The starting design is a nanobody that sits against a YXWGXW repeat-containing protein from Bacteroidota.

Target: MKKIASFLILLSVLTLGGNKSFGQIIVRVRPARPAVVINRPPAPSPRHVWVDEDWQLSGGRYVWHGGYWTAPPRPGAFYVRGHWRNTRRGSIWVPGHWR

Starting binder: QVQLVESGGGLVQAGGSLRLSCAVSGRTSSLNVLGWFRQAPGKEREFVAGILVIDGTTYVADSAKGRFTISRDNAKNSVYLQMDSLKPEDTALYYCAAGRGPGPFSIVDPSDYDYWGQGTQVTVSS

Here is the predicted structure of the unmutated complex.
């Protein structure tokens, strides 16, 4: 019983691309953006969207990941920006995605 | 299997300029980000500038805003840090660094960089 559950958990981790965390955690204080200036290059194509804010989990904390171009995975897709969502226990980062 | 070798450090007067170079060799196809960090005596290593391999986006620490520029020459496998209007506070050992792999990359966090050069000293006199 437990070996089957452990195997399924391992397969889920392997399909998510290695050691990087893609989950969400609740933080009592939103992390600060790094004190950097971002120099946006020209869009690689007219369909690209600039993502100015993004966060990813690494080592149990949100790490700044913003400042990059991303392209729609299919014709007609549009980008929904990431944002912080408040809960009673703190904030959760809701990642951007294509819809 | 990536090697980074910095050069171009030295002694310069305040207000002067230096250009640091970083020769990148080995298995470079897996690199995702290239950056410059610095460490002054008694301080932690801090981010100076970074460049994304995929689209060329650059990042410069606010402390170097308008003074430092990172650039990359793909044909020469080199990364440069142009440092203008240097201040005594810029005195430090400057490191070139590289991070690999897909997934999130923290531009400013040294723990997310997998490969490091030996450093080149920059000393700015007042």
């Amino acid at each position: 019983m437990k070996k089957i559950a452990s195997f399924l958990i391992l397969l889920s981790v392997l399909t998510l691309g290695g050691n990087k965390s893609f989950g969400q955690i609740i933080v009592r204080v939103r992390p600060a953006r790094p004190a950097v200036v971002i120099n946006r290059p020209p869009a690689p194509s007219p369909r690209h969207v600039w993502v100015d804010e993004d966060w990813q989990l690494s080592g149990g904390r949100y790490v700044w990941h913003g400042g990059y171009w991303t392209a729609p995975p299919r014709p007609g897709a549009f980008y929904v920006r990431g944002h912080w969502r408040n809960t009673r226990r703190g904030s959760i980062w809701v990642p951007g995605h294509w819809r | 299997q990536v090697q980074l070798v910095e050069s171009g450090g030295g002694l310069v007067q305040a207000g002067g300029s230096l250009r640091l170079s970083c020769a990148v060799s080995g298995r470079t196809s897996s690199l995702n980000v290239l950056g410059w960090f610095r460490q002054a005596p008694g301080k932690e290593r801090e981010f100076v500038a970074g460049i994304l391999v995929i689209d060329g986006t650059t990042y410069v620490a606010d402390s170097a805003k308008g003074r430092f520029t990172i650039s990359r020459d793909n044909a020469k496998n080199s990364v440069y840090l142009q440092m203008d209007s240097l201040k005594p506070e810029d005195t430090a050992l400057y490191y070139c660094a590289a991070g690999r792999g897909p997934g999130p990359f923290s531009i400013v966090d040294p723990s997310d960089y997998d490969y490091w050069g030996q450093g080149t000293q920059v000393t700015v006199s007042s």

Binder residues T58, V60 and D62 pair backbone to backbone with target N39, V37 and A35. The binder's CDR2 loop also reaches target W50 and W69, while CDR3 meets target P34, Q56 and H65.

Numbering is sequential along each chain, and residues belong to the binder unless marked as the target's. Nothing here comes from an assay: structures and binding effects alike are computed.

## Candidate 1

Y59 rests on target I38 and G67 and hydrogen-bonds to the target backbone at G66 and G67. A colleague expects Y59->E to bind more poorly. Does the prediction agree?

Yes, by a wide margin, and no reliable pose emerges. Glutamate probably puts a charge where an aromatic ring covered nonpolar surface.

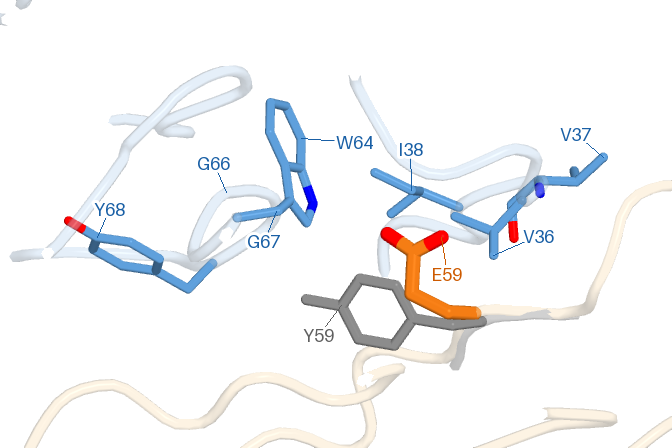
Y59->E overlaid on the earlier pose, with the old side chain gray, the new one orange and target residues, including I38 and G67, blue. Throughout, dashed lines are the polar contacts of just the one model drawn; the text goes by what most predictions agree on, which may be fewer bonds.

## Candidate 2

V108 touches target P34, and D109 forms a salt bridge with target R61. Is binding lower or higher after V108->I/D109->E?

Predicted binding is much lower. Both mutations preserve side-chain chemistry, and without a dependable pose the loss is unexplained.

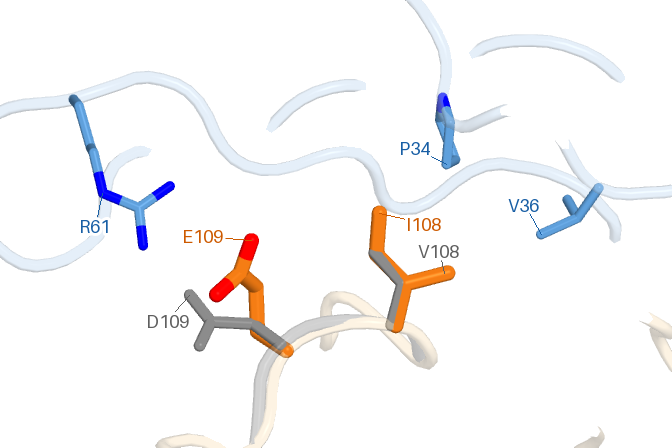
V108->I/D109->E overlaid on the earlier pose, near target P34 and R61.

## Candidate 3

P102 in CDR3 only grazes target K20. What does P102->Y do to binding?

It weakens predicted binding and leaves the placement uncertain. Proline may matter more for shaping the loop than for touching the target.

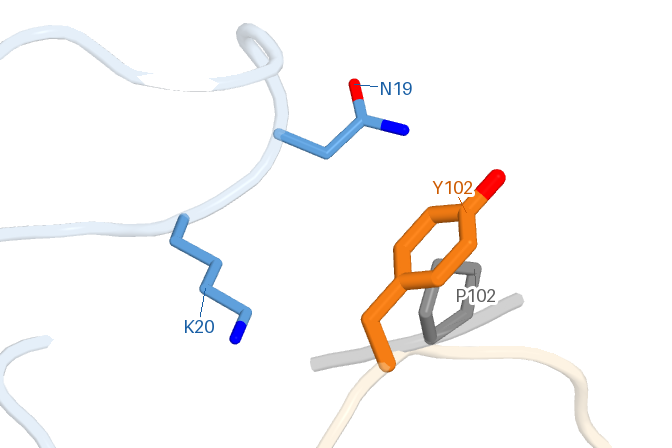
P102->Y near target N19 and K20.

## Candidate 4

G103 brushes target H65, and P104 leans on target Q56. Is G103->M/P104->S likely to gain or lose affinity?

It is predicted to lose a great deal, with no settled pose. Replacing glycine and proline together could reshape CDR3.

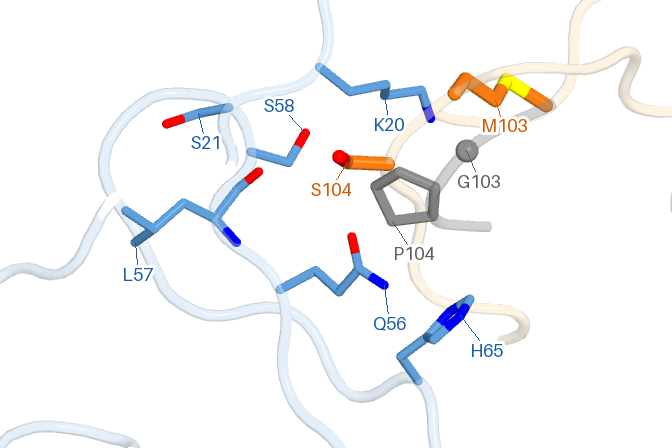
G103->M/P104->S overlaid on the earlier pose, near target Q56 and H65.

## Candidate 5

T58 hydrogen-bonds to target N39 through both backbone and side chain, while V108 meets target P34. Does T58->I/V108->I send binding up, down or nowhere?

Sharply down in the model, which cannot place the binder reliably. V108->I has now appeared in two large losses, though never alone.

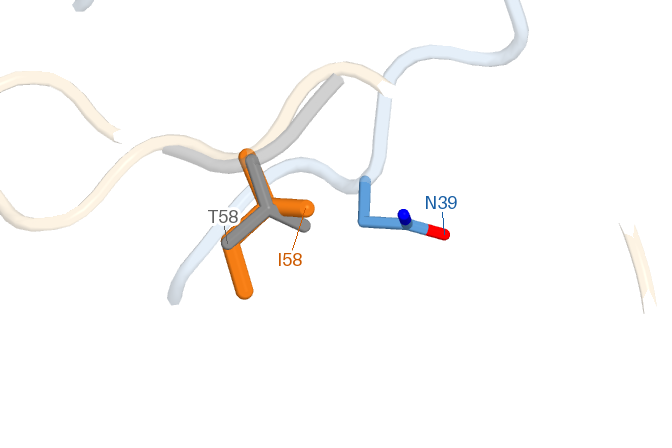
T58->I overlaid on the earlier pose, beside target N39.

## Candidate 6

D55 lies against target W69 and hydrogen-bonds to its backbone; T57 touches target P41 and W50. Would you share a colleague's suspicion that D55->N/T57->L weakens binding?

Yes, predicted binding is far weaker, and the pose is unresolved. Leucine may fit poorly in threonine's space, but its effect is not isolated.

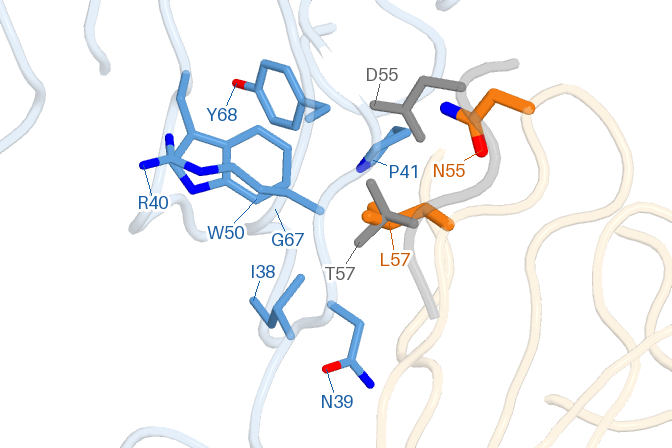
D55->N/T57->L near target P41, W50 and Y68.

## Candidate 7

The F105 backbone hydrogen-bonds to target H65, and S106 sits against target V63. Does F105->R/S106->P lower or raise binding?

It greatly lowers computed binding, leaving no trustworthy pose. Either the added charge or proline's backbone restriction could disturb CDR3.

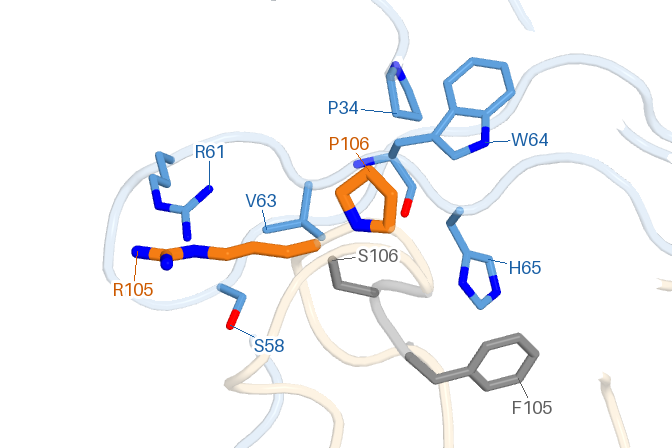
F105->R/S106->P overlaid on the earlier pose, near target V63 and H65.

## Candidate 8

D55 contacts target W69 and its backbone. What does D55->N do by itself?

It weakens modelled binding. N55 merely skims target P41, G67, Y68 and W69, so it apparently gives up the hydrogen bond without supplying packing in return.

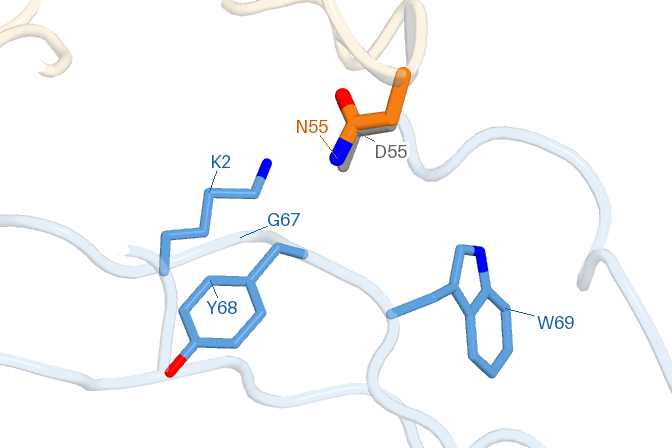
D55->N near target G67, Y68 and W69, with the old binder overlaid on the new pose.

## Candidate 9

D55 and T58 hydrogen-bond to target W69 and N39, respectively. Should D55->L/T58->S gain or lose affinity?

A large loss is predicted, with no clear placement. Leucine's side chain cannot hydrogen-bond, and serine favors strand geometry less than threonine; either might contribute.

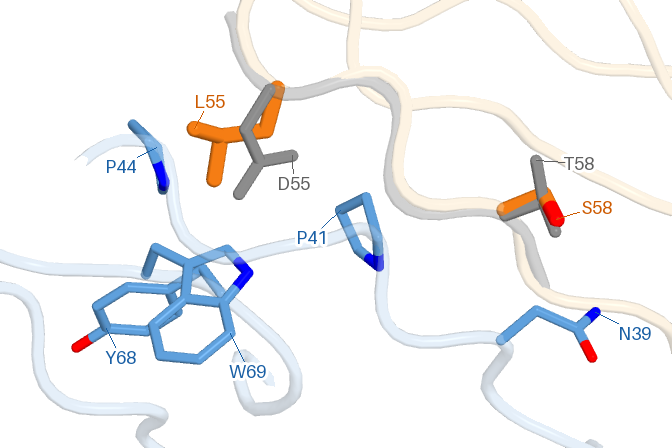
D55->L/T58->S overlaid on the earlier pose, near target N39 and W69.

## Candidate 10

L52 lightly contacts target G67 and Y68, and P104 rests on target Q56. Up, down or flat: where does L52->Y/P104->Y take binding?

Far down, by prediction. No convincing pose shows why, though two bulky rings might crowd the interface.

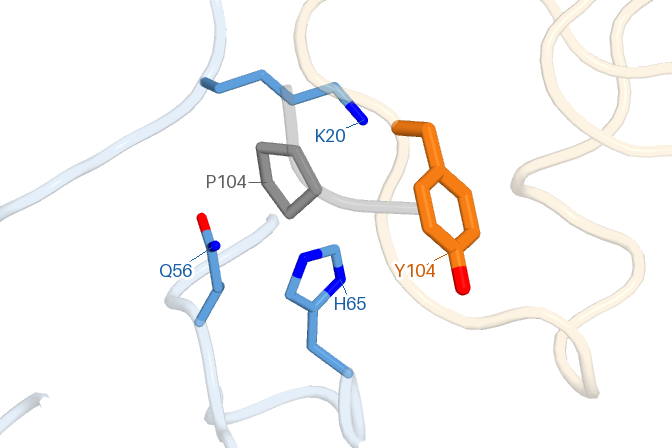
P104->Y overlaid on the earlier pose, near target Q56 and H65.

## Candidate 11

The best design so far is still the original, with D55 against target W69. Is a colleague justified in expecting poorer binding from D55->Y?

No, predicted binding is stronger, and the mutation is carried forward. Y55 lies against target Y68, T57 gains a hydrogen bond to the target G67 backbone, and Y59 reaches target W64. Aromatic packing and these additions seem to outweigh losing the D55 hydrogen bond and D109 salt bridge.

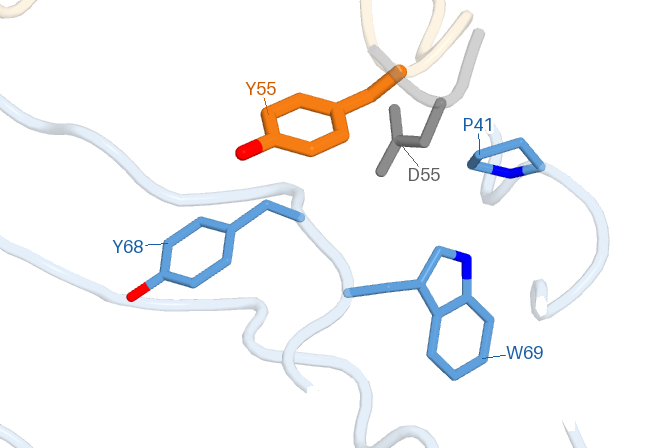
D55->Y near target P41, Y68 and W69.

## Candidate 12

T58 bonds to target N39, and P104 now touches target Q56 and S58. Is binding lower or higher with T58->V/P104->L?

Lower, the model predicts. V58 keeps the backbone pairing and rests on target N39 but lacks the side-chain hydrogen bond, while L104 finds no lasting contact. Either loss could be responsible.

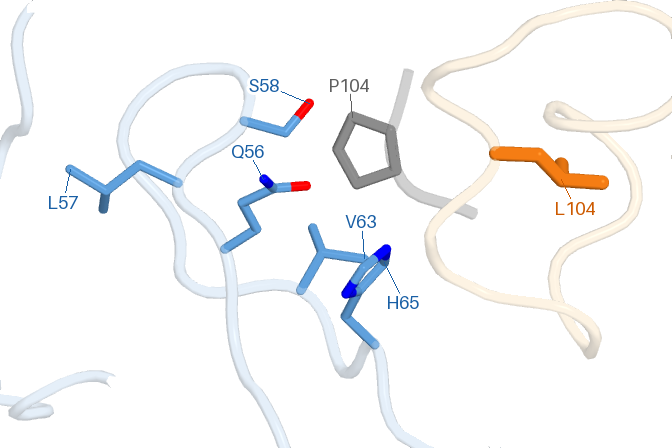
P104->L near target Q56, S58 and H65.

## Candidate 13

Y59 now contacts target V36, I38 and W64 and hydrogen-bonds to the target G66 backbone; F105 skims target V63, W64 and H65. How does Y59->F/F105->P affect binding?

It strengthens predicted binding, and both mutations stay. F59 covers target I38, W64 and G67, while P105 grazes target H65. Y55 gains packing and a hydrogen bond with target H48, and P104 trades target Q56 for a backbone hydrogen bond to target H65. The ring at 59 appears sufficient without its hydroxyl, and proline may steady CDR3, but their contributions cannot be separated.

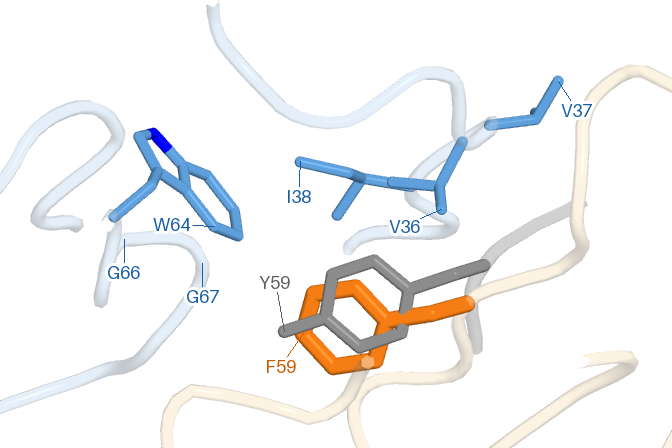
Y59->F near target I38, W64 and G67.

## Candidate 14

V33 in CDR1 has no persistent target contact, and V108 touches target P34. Would you expect V33->A/V108->L to gain or lose affinity?

A gain is predicted, and both are kept. A33 remains out of contact, while L108 spans target P34 and V36. D109 gains a hydrogen bond to target S58, and F59 leaves target W64. Leucine's longer reach plausibly suits this nonpolar patch, though A33 could act indirectly.

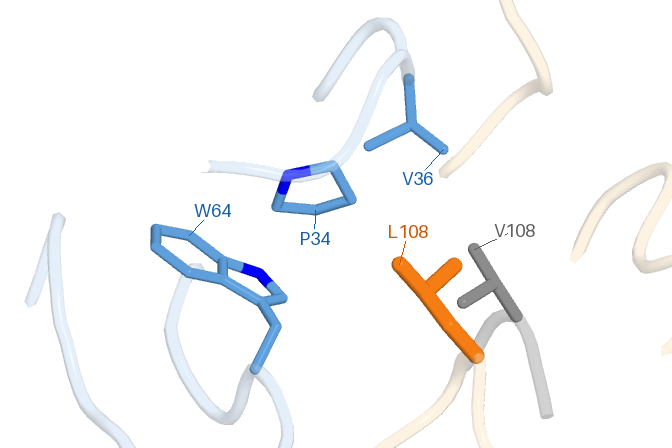
V108->L near target P34, V36 and W64.

## Candidate 15

T58 still bonds to target N39, and D112 brushes target Q56. Is binding up, down or flat after T58->S/D112->S?

Down, in the computation. S58 preserves the hydrogen bonding and S112 makes no stable contact, so the contacts offer little explanation.

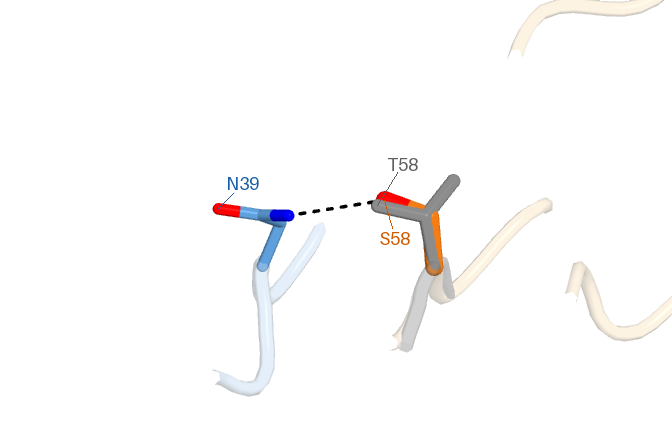
T58->S beside target N39.

## Candidate 16

P104 meets target Y68 and hydrogen-bonds through its backbone to target H65; D114 has no regular target partner. A colleague thinks P104->T/D114->Q binds more poorly than the best design so far. Do you?

No, it is predicted to bind more strongly, and both mutations are retained. T104 keeps proline's contacts and adds packing against target H65, while Q114 stays unengaged. That closer fit may help, as might removing a negative charge near a positively charged target.

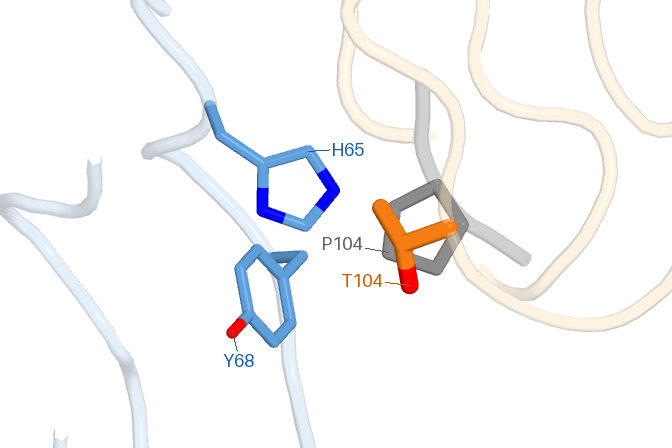
P104->T near target H65 and Y68.

## Candidate 17

S106 now hydrogen-bonds to target Q56. What does S106->D do to binding?

It greatly weakens predicted binding. D106 loses that bond and lies against target V63, probably a poor neighbor for a charge. Farther away, L52 loses target Y68, and Y55 exchanges target H48 for target Y68 and the target W69 backbone.

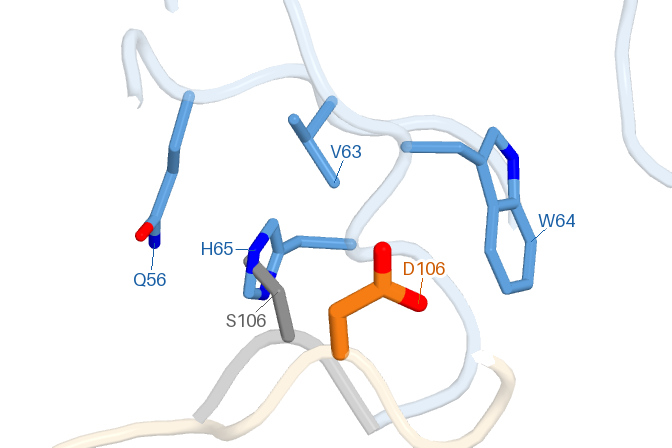
S106->D near target Q56 and V63.

## What the target favors

The best design overall is candidate 16, carrying V33->A/D55->Y/Y59->F/P104->T/F105->P/V108->L/D114->Q. It is predicted to bind far better than the starting design, with a confidently modelled interface.

Final binder: QVQLVESGGGLVQAGGSLRLSCAVSGRTSSLNALGWFRQAPGKEREFVAGILVIYGTTFVADSAKGRFTISRDNAKNSVYLQMDSLKPEDTALYYCAAGRGPGTPSILDPSDYQYWGQGTQVTVSS

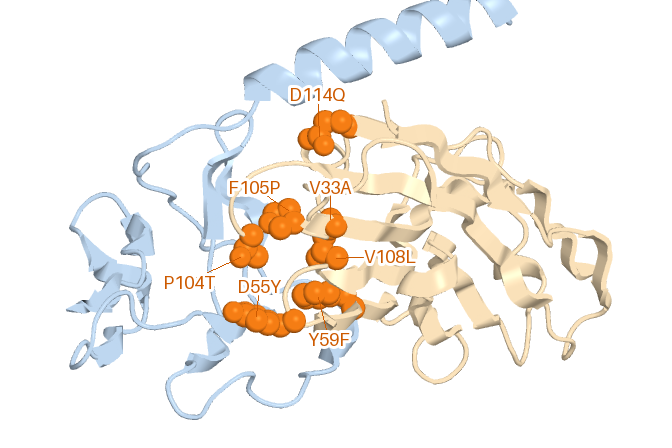
The final complex, with the target pale blue, the binder pale orange and side chains that differ from the start as orange spheres.

The predictions favor a binder whose backbone at 58, 60 and 62 pairs with target N39, V37 and A35, flanked by nonpolar packing. In CDR2, they favor tyrosine at 55 against target P44, H48 and W69, an aromatic ring at 59 over target I38 and G67, and retaining threonine at 57 and 58.

In CDR3, they favor threonine at 104 beside target H65 and Y68, proline at 105, serine at 106 bonding to target Q56, leucine at 108 on target P34, V36 and W64, and aspartate at 109 bonding to target S58. Apart from those at 55, 59 and 106, these side-chain preferences rest on paired mutations and are less certain.

The predictions argue most clearly against acidic side chains at 59 and 106, and also against asparagine at 55 and tyrosine in place of P102.